# Editing an antibody against a Calx-beta domain

Our target was a Calx-beta domain-containing protein from the FCB group of bacteria, and the sequence may represent just one domain of it.

Target sequence: MDTYKALKSKTVTVAGGGGFSETVTYQVPPAAKTQVGGGSGPVPSPLATSVNTQALVTSLYVCNTSAPTVGAAKLTVQVSNYDASSPVVTTLYSDLYVYGDTTFAVTLNLTLKESDELRVTIDQLGSDIPVIDITIFGIEMVTGVGPHA

The site lay mostly on beta strands, with a few loop residues alongside. The binder was an antibody Fv, its heavy and light chains each numbered sequentially.

Starting design: VH: DVQLQESGPSLVKPSQTLSLTCSVTGDSITRNYNSWIRKFPGNRLEYMGYVNFNGALNYNPSLKSRISITRDTSKNQYYLDLNSVTTEDTATYYCANDPLLYWGQGTLVTVSA VL: DIVLTQSPATLSVTPGNSVSLSCRASQSVENDLHWYQQKSHESPRLLIKFALTLLSGIPSRFSGSGSGTDFTLSINSVETEDFGMYFCQQSEKMPFTFGGGTKLEIK

Folding the sequences together gives this model.
Amino acid sequence: MDTYKALKSKTVTVAGGGGFSETVTYQVPPAAKTQVGGGSGPVPSPLATSVNTQALVTSLYVCNTSAPTVGAAKLTVQVSNYDASSPVVTTLYSDLYVYGDTTFAVTLNLTLKESDELRVTIDQLGSDIPVIDITIFGIEMVTGVGPHA
Amino acid sequence: DVQLQESGPSLVKPSQTLSLTCSVTGDSITRNYNSWIRKFPGNRLEYMGYVNFNGALNYNPSLKSRISITRDTSKNQYYLDLNSVTTEDTATYYCANDPLLYWGQGTLVTVSA
Amino acid sequence: DIVLTQSPATLSVTPGNSVSLSCRASQSVENDLHWYQQKSHESPRLLIKFALTLLSGIPSRFSGSGSGTDFTLSINSVETEDFGMYFCQQSEKMPFTFGGGTKLEIK
Repeated sequence: MDTYKALKSKTVTVAGGGGFSETVTYQVPPAAKTQVGGGSGPVPSPLATSVNTQALVTSLYVCNTSAPTVGAAKLTVQVSNYDASSPVVTTLYSDLYVYGDTTFAVTLNLTLKESDELRVTIDQLGSDIPVIDITIFGIEMVTGVGPHA
Repeated sequence: DVQLQESGPSLVKPSQTLSLTCSVTGDSITRNYNSWIRKFPGNRLEYMGYVNFNGALNYNPSLKSRISITRDTSKNQYYLDLNSVTTEDTATYYCANDPLLYWGQGTLVTVSA
Repeated sequence: DIVLTQSPATLSVTPGNSVSLSCRASQSVENDLHWYQQKSHESPRLLIKFALTLLSGIPSRFSGSGSGTDFTLSINSVETEDFGMYFCQQSEKMPFTFGGGTKLEIK
């Protein structure tokens, strides 16, 4: 049963001591194999067809949970799409600022295929060390049904 | 295809700065993450840090303020400087992109008097 | 730092047999766990990303499983080209860390 859920949820602290950025990545996972006969573990079946997982990414929330005086973080949102032989990375949002005690929230209608990624990068501004909550919501769906190897 | 190649000296004396260059072809370093990794004798790998597509940095805290990663986008190159090296810094150094999908061939750097 | 413990340290196998390599994280890394192969005098090669996803061009005899703290790389019907070092690596928390490796060698 496909259900709307948090596809990825993570709290990050962009540390000033050793680093200035963090990236949270959601990757669409491969579909689970179908088992035949009720055994324990995958069973190769001549009746199996390749199935794929797709994700509908419905929303992204980026909350700077720090006090307003801590300052902002810079947000970049990218998609990595595989097309045949190599990934193609495109930017959805760049150079956005999420100030302390504020939230950037957006409704998305992204259909991502197996192995595609949604990347959320948070860059520290100045010497402040914000605490950022990132949540990506959507549905993971199985497409194509039948025999597979 | 993205290709990476490390270059720099193979021998560095203690207390000096180890400086390496990663040359990237097949894609721009401004489109992804550019990493440095090293492999010590005995097969231990250590992630050293990266410079991202915007020039922002993330360093392994264990390297404290000894490490510096920089880039020159006009040459499509990025660089590692590791200050105040000791014999414990003897390792094979790799550059990598995306951030660990494509790897260079690696270059052995020996630190000895 | 998140410590990744790989076992066994060395695994001797006759070609044609199947093996499983273990990686255990000191705390949950969710699915942010990746597997690499490194043959002598070569660079690491990414085999599996995010615990489960087999990279394009990697033989289908390789597969990954697990989540959270316990992960497995499986090789069905090992071939002579598969011998070498295998490393797991987590990207859940900086600094990224690698396991100590498993050496897969011919029996």

Every structure and every effect on binding here came from computation, and none was measured. Each design was compared with the parent sequence, meaning the best one up to that point. Antibody residues are labeled heavy or light, and all others belong to the target.

## Light Glu30Asp/Asp32Leu

We began at target Lys8, which formed salt bridges with light Glu30 and light Asp32. This pair of edits was strongly disfavored by the calculation. Light Asp30 kept its bridge, but light Leu32 only grazed the lysine, and heavy Asn32 lost its hydrogen bond to target Arg119. Leucine cannot pair with a charge, which probably contributed.

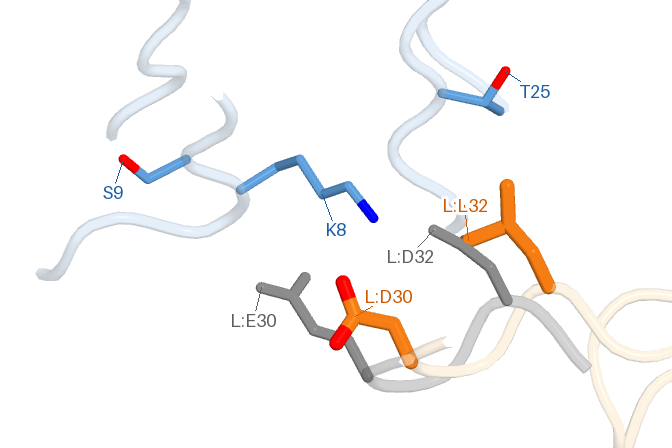
Light Glu30Asp/Asp32Leu near target Lys8, Ser9 and Thr25, with old side chains gray, new ones orange and target residues blue. These views use one predicted model apiece and draw its polar contacts as dashes; the text goes by what most predictions agree on, which may be fewer bonds.

## Heavy Phe53Asn/Asn58Lys

Heavy Phe53 rested against target Thr76, Gln78 and Thr121, while heavy Asn58 touched Gly19 and hydrogen-bonded to the Ser21 backbone. The calculation strongly disfavored the design. No reliable binding arrangement emerged, so we could not separate the loss of a ring from the arrival of a long, charged side chain.

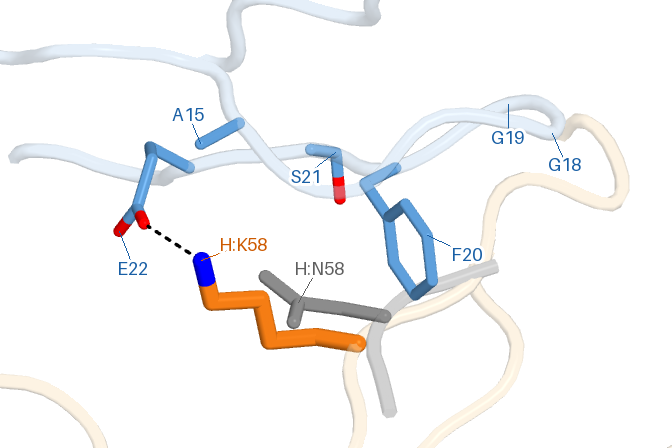
Heavy Asn58Lys beside target Gly18, Gly19, Phe20 and Ser21.

## Heavy Tyr102Trp and light Lys93Arg

Heavy Tyr102 brushed target Ser86 and Pro87, and light Lys93 had no lasting contact. Here the calculation was essentially indifferent, and the parent sequence stayed. The tryptophan skimmed Ser86 and the arginine found no partner, suggesting that both positions were peripheral. Heavy Asn52 lost its hydrogen bond to Asp123 at little apparent cost.

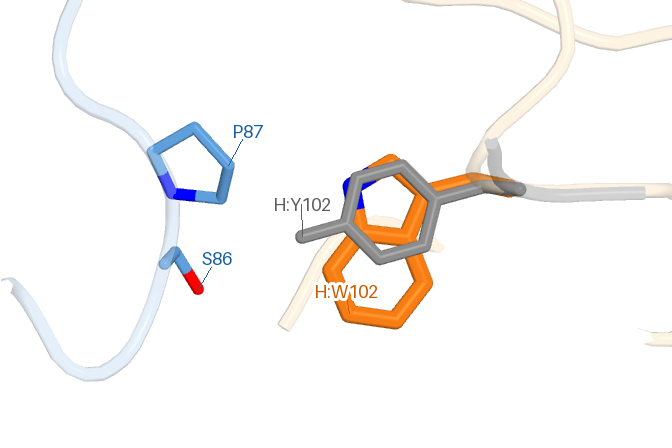
Heavy Tyr102Trp near target Ser86 and Pro87.

## Heavy Phe53Thr/Asn58Leu

These edits again replaced the ring on target Thr76, Gln78 and Thr121 and the amide bonded to the Ser21 backbone. They were disfavored by the calculation. Heavy Thr53 made no steady contact, and heavy Leu58 met Phe20 and Ser21 only faintly. A new hydrogen bond from heavy Asn54 to Thr76 apparently could not make up for the losses.

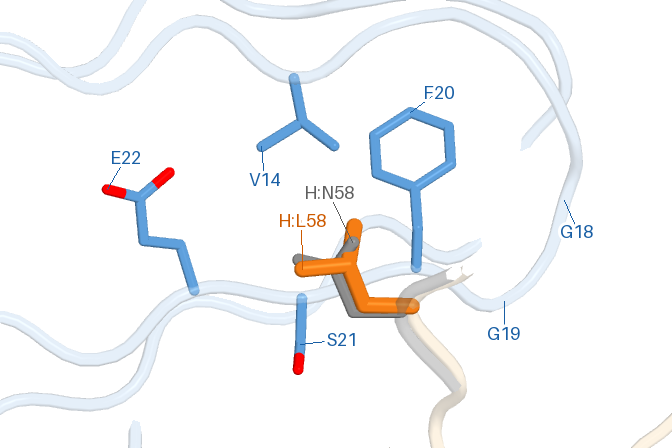
Heavy Asn58Leu beside target Gly19, Phe20 and Ser21.

## Heavy Arg31Ser and light Glu92Arg

Heavy Arg31 hydrogen-bonded to the backbone of target Val89. Light Glu92 held Lys10 through a salt bridge and its own backbone. The design was heavily disfavored, and the calculation gave no dependable complex. Placing a positive charge near target lysines was a plausible cause, though this pair alone could not establish it.

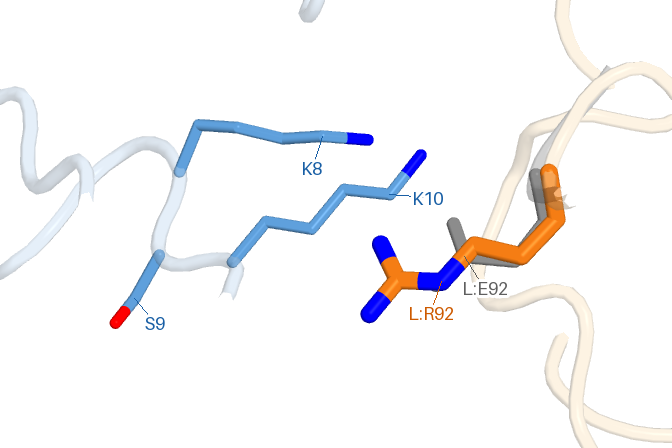
Light Glu92Arg near target Lys8, Ser9 and Lys10, with the variant laid onto the earlier design's pose.

## Heavy Phe53Tyr/Asp98Ile

One edit added a hydroxyl to the ring covering target Thr76, Gln78 and Thr121. The other replaced heavy Asp98, a salt-bridge partner of Arg119. The calculation strongly disfavored them, and the antibody's placement became uncertain. Isoleucine offers arginine no hydrogen-bond acceptor, but the tyrosine may also have fitted poorly.

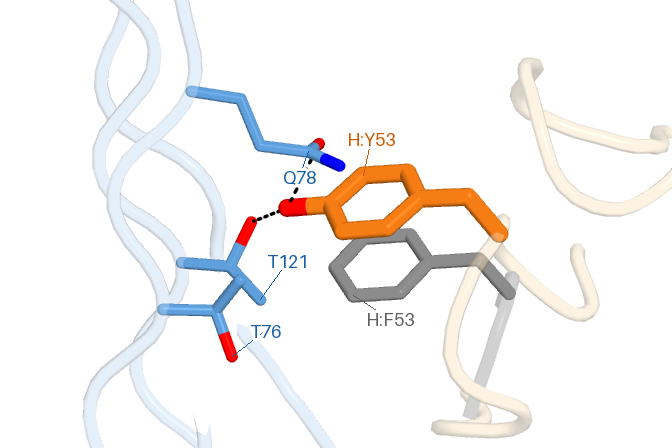
Heavy Phe53Tyr with target Thr76, Gln78 and Thr121.

## Heavy Ala56Leu and light Thr53Ile

Heavy Ala56 sat in light contact with target Phe20, Ser21 and Asp123, while light Thr53 lay against Gln27 and hydrogen-bonded to it. This combination was disfavored by a wide margin. Heavy Leu56 pressed against Asp123, and light Ile53 touched Gln27 and Pro30 without the hydrogen bond. Heavy Asn32 also let go of Arg119. The added nonpolar bulk probably suited these polar neighbors badly.

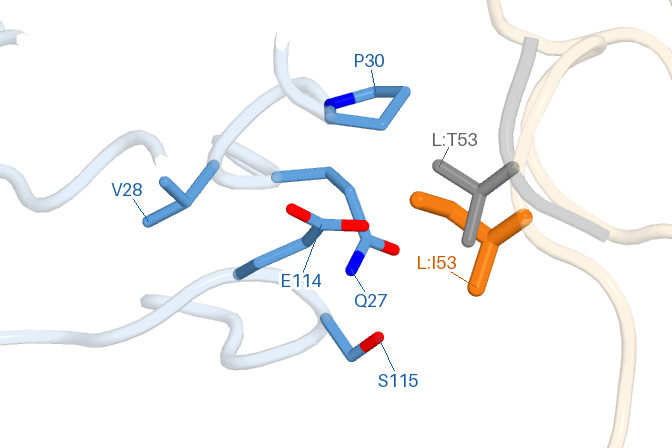
Light Thr53Ile near target Gln27, Val28 and Pro30.

## Heavy Arg31Ser/Ala56Gly

Next, the arginine bonded to the target Val89 backbone was shortened, and the alanine near Phe20, Ser21 and Asp123 lost its methyl group. The calculation favored this design, which became the parent sequence.

Heavy Ser31 had no steady partner, and heavy Gly56 just brushed Gly19, Ser21 and Asp123. The antibody shifted: heavy Asn52 traded Asp123 for Thr23, heavy Tyr33 lost its bond to Thr121, and heavy Asp98 lost its bridge to Arg119. These contacts did not explain the gain, although glycine may have let the loop settle more comfortably.

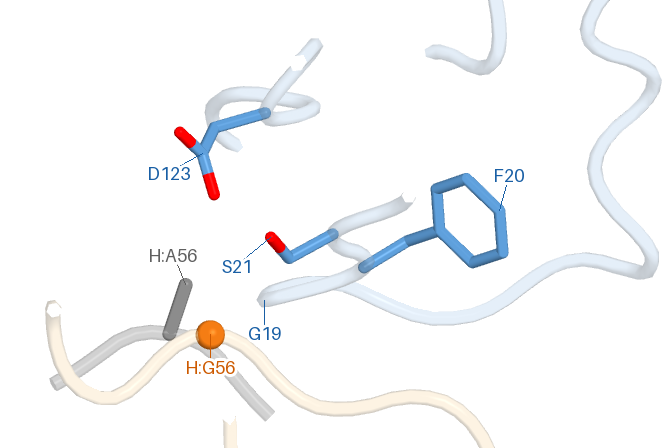
Heavy Ala56Gly beside target Gly19, Phe20, Ser21 and Asp123.

## Heavy Leu100Phe and light Glu92Arg

In this parent sequence, heavy Leu100 had no persistent contact, and light Glu92 bonded to target Lys10 through its backbone. The pair was sharply disfavored by the calculation, with no trustworthy complex to inspect. Since heavy Arg31Ser had proved acceptable elsewhere, suspicion fell on light Arg92 in both designs containing it, perhaps through repulsion from Lys8 and Lys10.

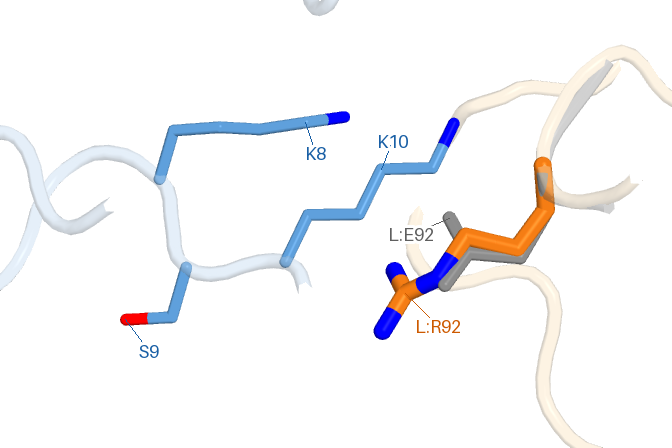
Light Glu92Arg near target Lys8, Ser9 and Lys10, with the variant superimposed on the earlier design's pose.

## Heavy Tyr33Thr and light Met94Leu

Heavy Tyr33 lay on target Thr23 and hydrogen-bonded to its backbone, while light Met94 by now had no stable contact. Both edits were favored together by the calculation and carried forward. Heavy Thr33 no longer engaged the target, and heavy Asn58 lost its bond to Ser21. However, light Leu94 packed against Glu22, and heavy Asp98 regained its salt bridge to Arg119. Removing the large ring may have made room for that fit.

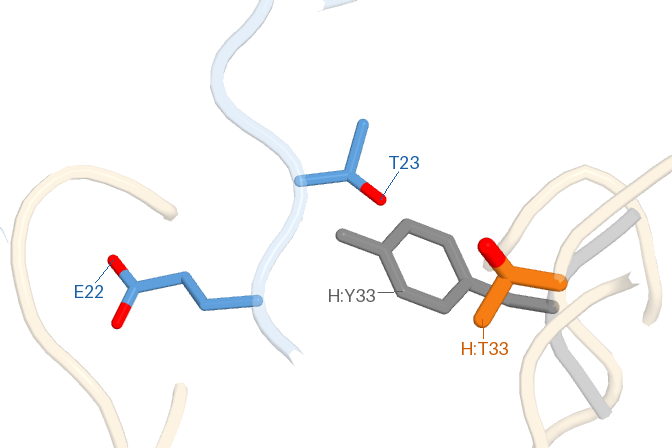
Heavy Tyr33Thr beside target Glu22 and Thr23.

## Heavy Gly56Ala/Asp98Asn

Heavy Gly56 lay lightly against target Gly19, Ser21 and Asp123, and heavy Asp98 was paired with Arg119. Restoring the methyl while neutralizing the acid was strongly disfavored by the calculation. The antibody moved, and neither new residue held a contact. Heavy Asn32 lost Arg119 and heavy Asn52 lost Thr23, although light Glu30 gained a bridge to Lys8. Either edit could have driven the movement.

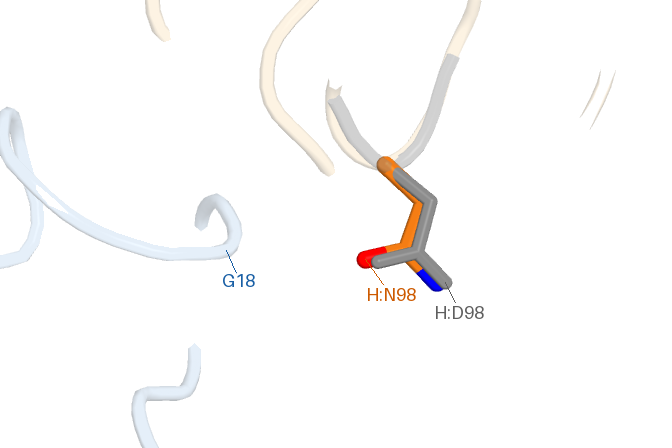
Heavy Asp98Asn and target Gly18, with the old binder laid onto the new pose.

## Heavy Asp98Asn and light Asp32Glu

Both aspartates formed salt bridges, heavy Asp98 with target Arg119 and light Asp32 with Lys8. The calculation favored the edits, giving us a new parent sequence. Heavy Asn98 hydrogen-bonded to Arg119, and light Glu32 kept the bridge to Lys8, perhaps helped by its longer reach. A neutral amide could evidently serve Arg119, which pointed toward heavy Gly56Ala as the likelier problem in the previous design.

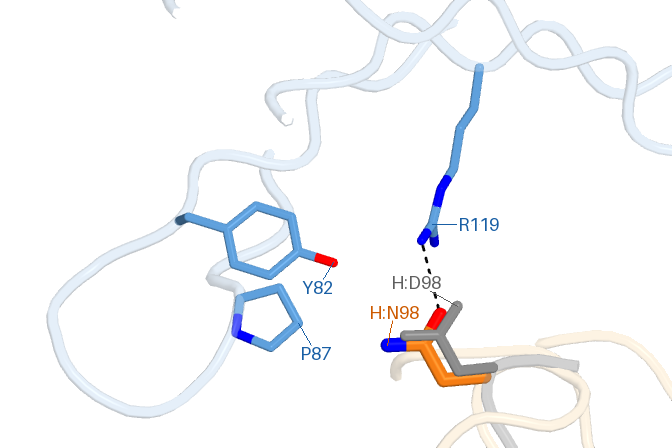
Heavy Asp98Asn with target Tyr82, Pro87 and Arg119.

## Heavy Tyr50Gln/Phe53Glu

Heavy Tyr50 packed against target Ser21 and bonded to its backbone, while heavy Phe53 still covered Thr76, Gln78 and Thr121. Replacing both rings was heavily disfavored by the calculation. Heavy Gln50 lost steady contact, heavy Glu53 made only a hydrogen bond to Gln78, and heavy Asn52 released Thr23. Light Lys49 gained contacts with Gln27 and Ser115, but these seemingly could not replace the aromatic packing.

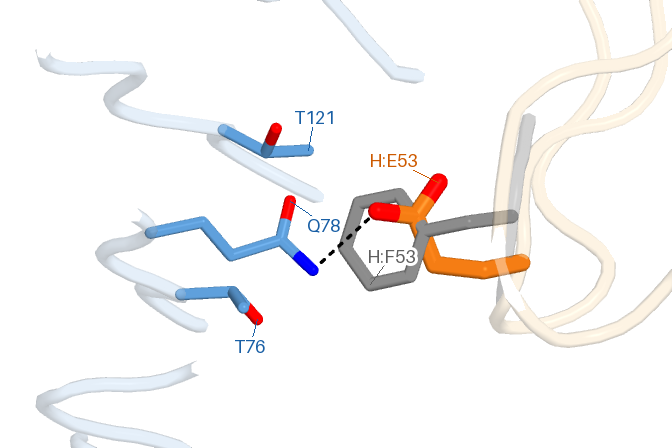
Heavy Phe53Glu with target Thr76, Gln78 and Thr121.

## Heavy Asn32Gln and light Leu52Trp

Heavy Asn32 hydrogen-bonded to target Arg119, and light Leu52 rested on Pro30. The calculation showed no real preference, so the parent sequence was retained. Heavy Gln32 preserved the bond, and light Trp52 spread across Pro29 and Pro30. Light Lys49 came close to the similarly charged Arg119, possibly offsetting the extra packing.

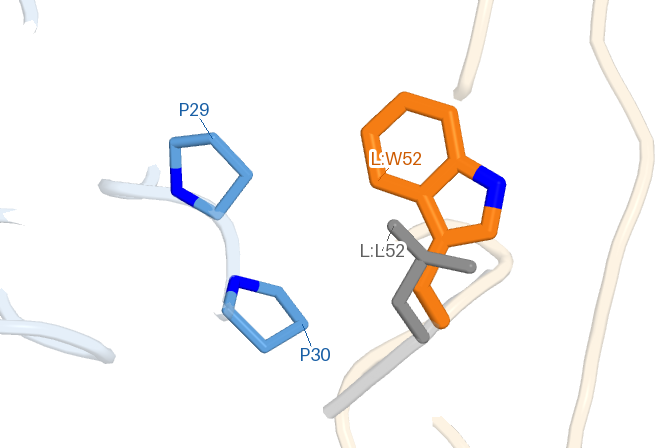
Light Leu52Trp beside target Pro29 and Pro30.

## Heavy Phe53Thr and light Thr53Ser

These edits shrank the heavy-chain ring on target Thr76, Gln78 and Thr121, and the light-chain threonine that both touched and hydrogen-bonded to Gln27. The result was disfavored by the calculation. Heavy Thr53 merely grazed Thr76 and Gln78, and light Ser53 kept the bond without the packing. Nearby heavy-chain asparagines gained hydrogen bonds on balance, so lost packing was the likelier explanation.

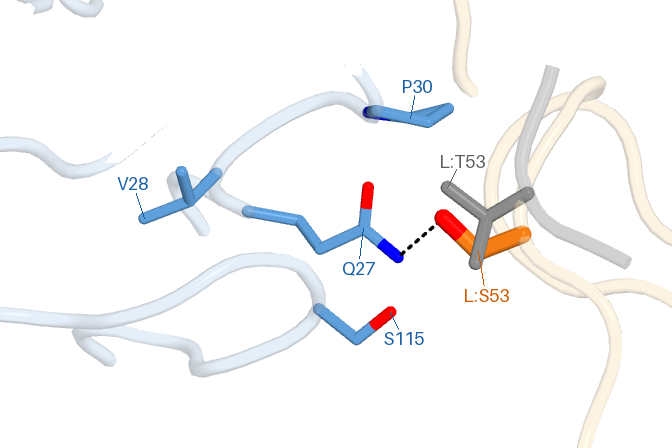
Light Thr53Ser near target Gln27, Pro30 and Ser115.

## Light Phe50Ile/Ser91Trp

Light Phe50 lay across target Thr25 and Gln27, and light Ser91 scarcely reached Lys10. The calculation disfavored this pair. Light Ile50 packed on Gln27 and Pro29 instead, while light Trp91 only brushed Lys10 and Thr23. The heavy chain gained bonds to the target backbone, but light Thr53 lost its bond to Gln27 and light Leu94 left Glu22. The changed shapes probably unsettled the light chain's fit.

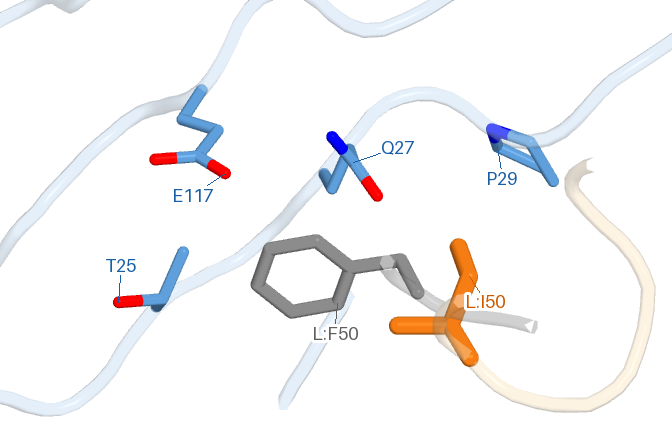
Light Phe50Ile with target Thr25, Gln27, Pro29 and Glu117.

## What the predictions favored

The best design overall carried heavy Arg31Ser/Tyr33Thr/Ala56Gly/Asp98Asn and light Asp32Glu/Met94Leu. The calculation strongly favored it over the start, and its modeled interface was confident.

Final design: VH: DVQLQESGPSLVKPSQTLSLTCSVTGDSITSNTNSWIRKFPGNRLEYMGYVNFNGGLNYNPSLKSRISITRDTSKNQYYLDLNSVTTEDTATYYCANNPLLYWGQGTLVTVSA VL: DIVLTQSPATLSVTPGNSVSLSCRASQSVENELHWYQQKSHESPRLLIKFALTLLSGIPSRFSGSGSGTDFTLSINSVETEDFGMYFCQQSEKLPFTFGGGTKLEIK

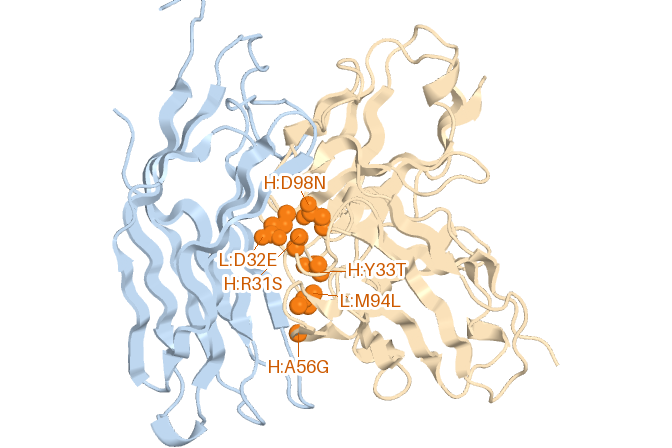
The final complex, with the target pale blue, the binder pale orange and side chains that differ from the start as orange spheres.

Because edits came in pairs, each positional preference remained an inference. The predictions favored aromatic rings against the strands: heavy Phe53 on target Thr76, Gln78 and Thr121, heavy Tyr50 on Ser21, and light Phe50 on Thr25 and Gln27. They also favored glycine at heavy 56, next to heavy Leu57, whose backbone paired with Gly19 and Ser21. The small heavy Thr33 accompanied light Leu94 packed on Glu22.

Around that core, the predictions favored matching polar chemistry. Acids at light 32 and 92 met target Lys8, and light Lys49 met Glu117. Amides at heavy 32 and 98 served Arg119, heavy Asn52 and heavy Asn54 bonded to Thr23 and Asp123 respectively, and light Thr53 held Gln27.

By the same predictions, the things to avoid were replacing those rings, adding bulk at heavy 56, putting arginine at light 92, and offering hydrophobic side chains where target Lys8 and Arg119 had polar partners.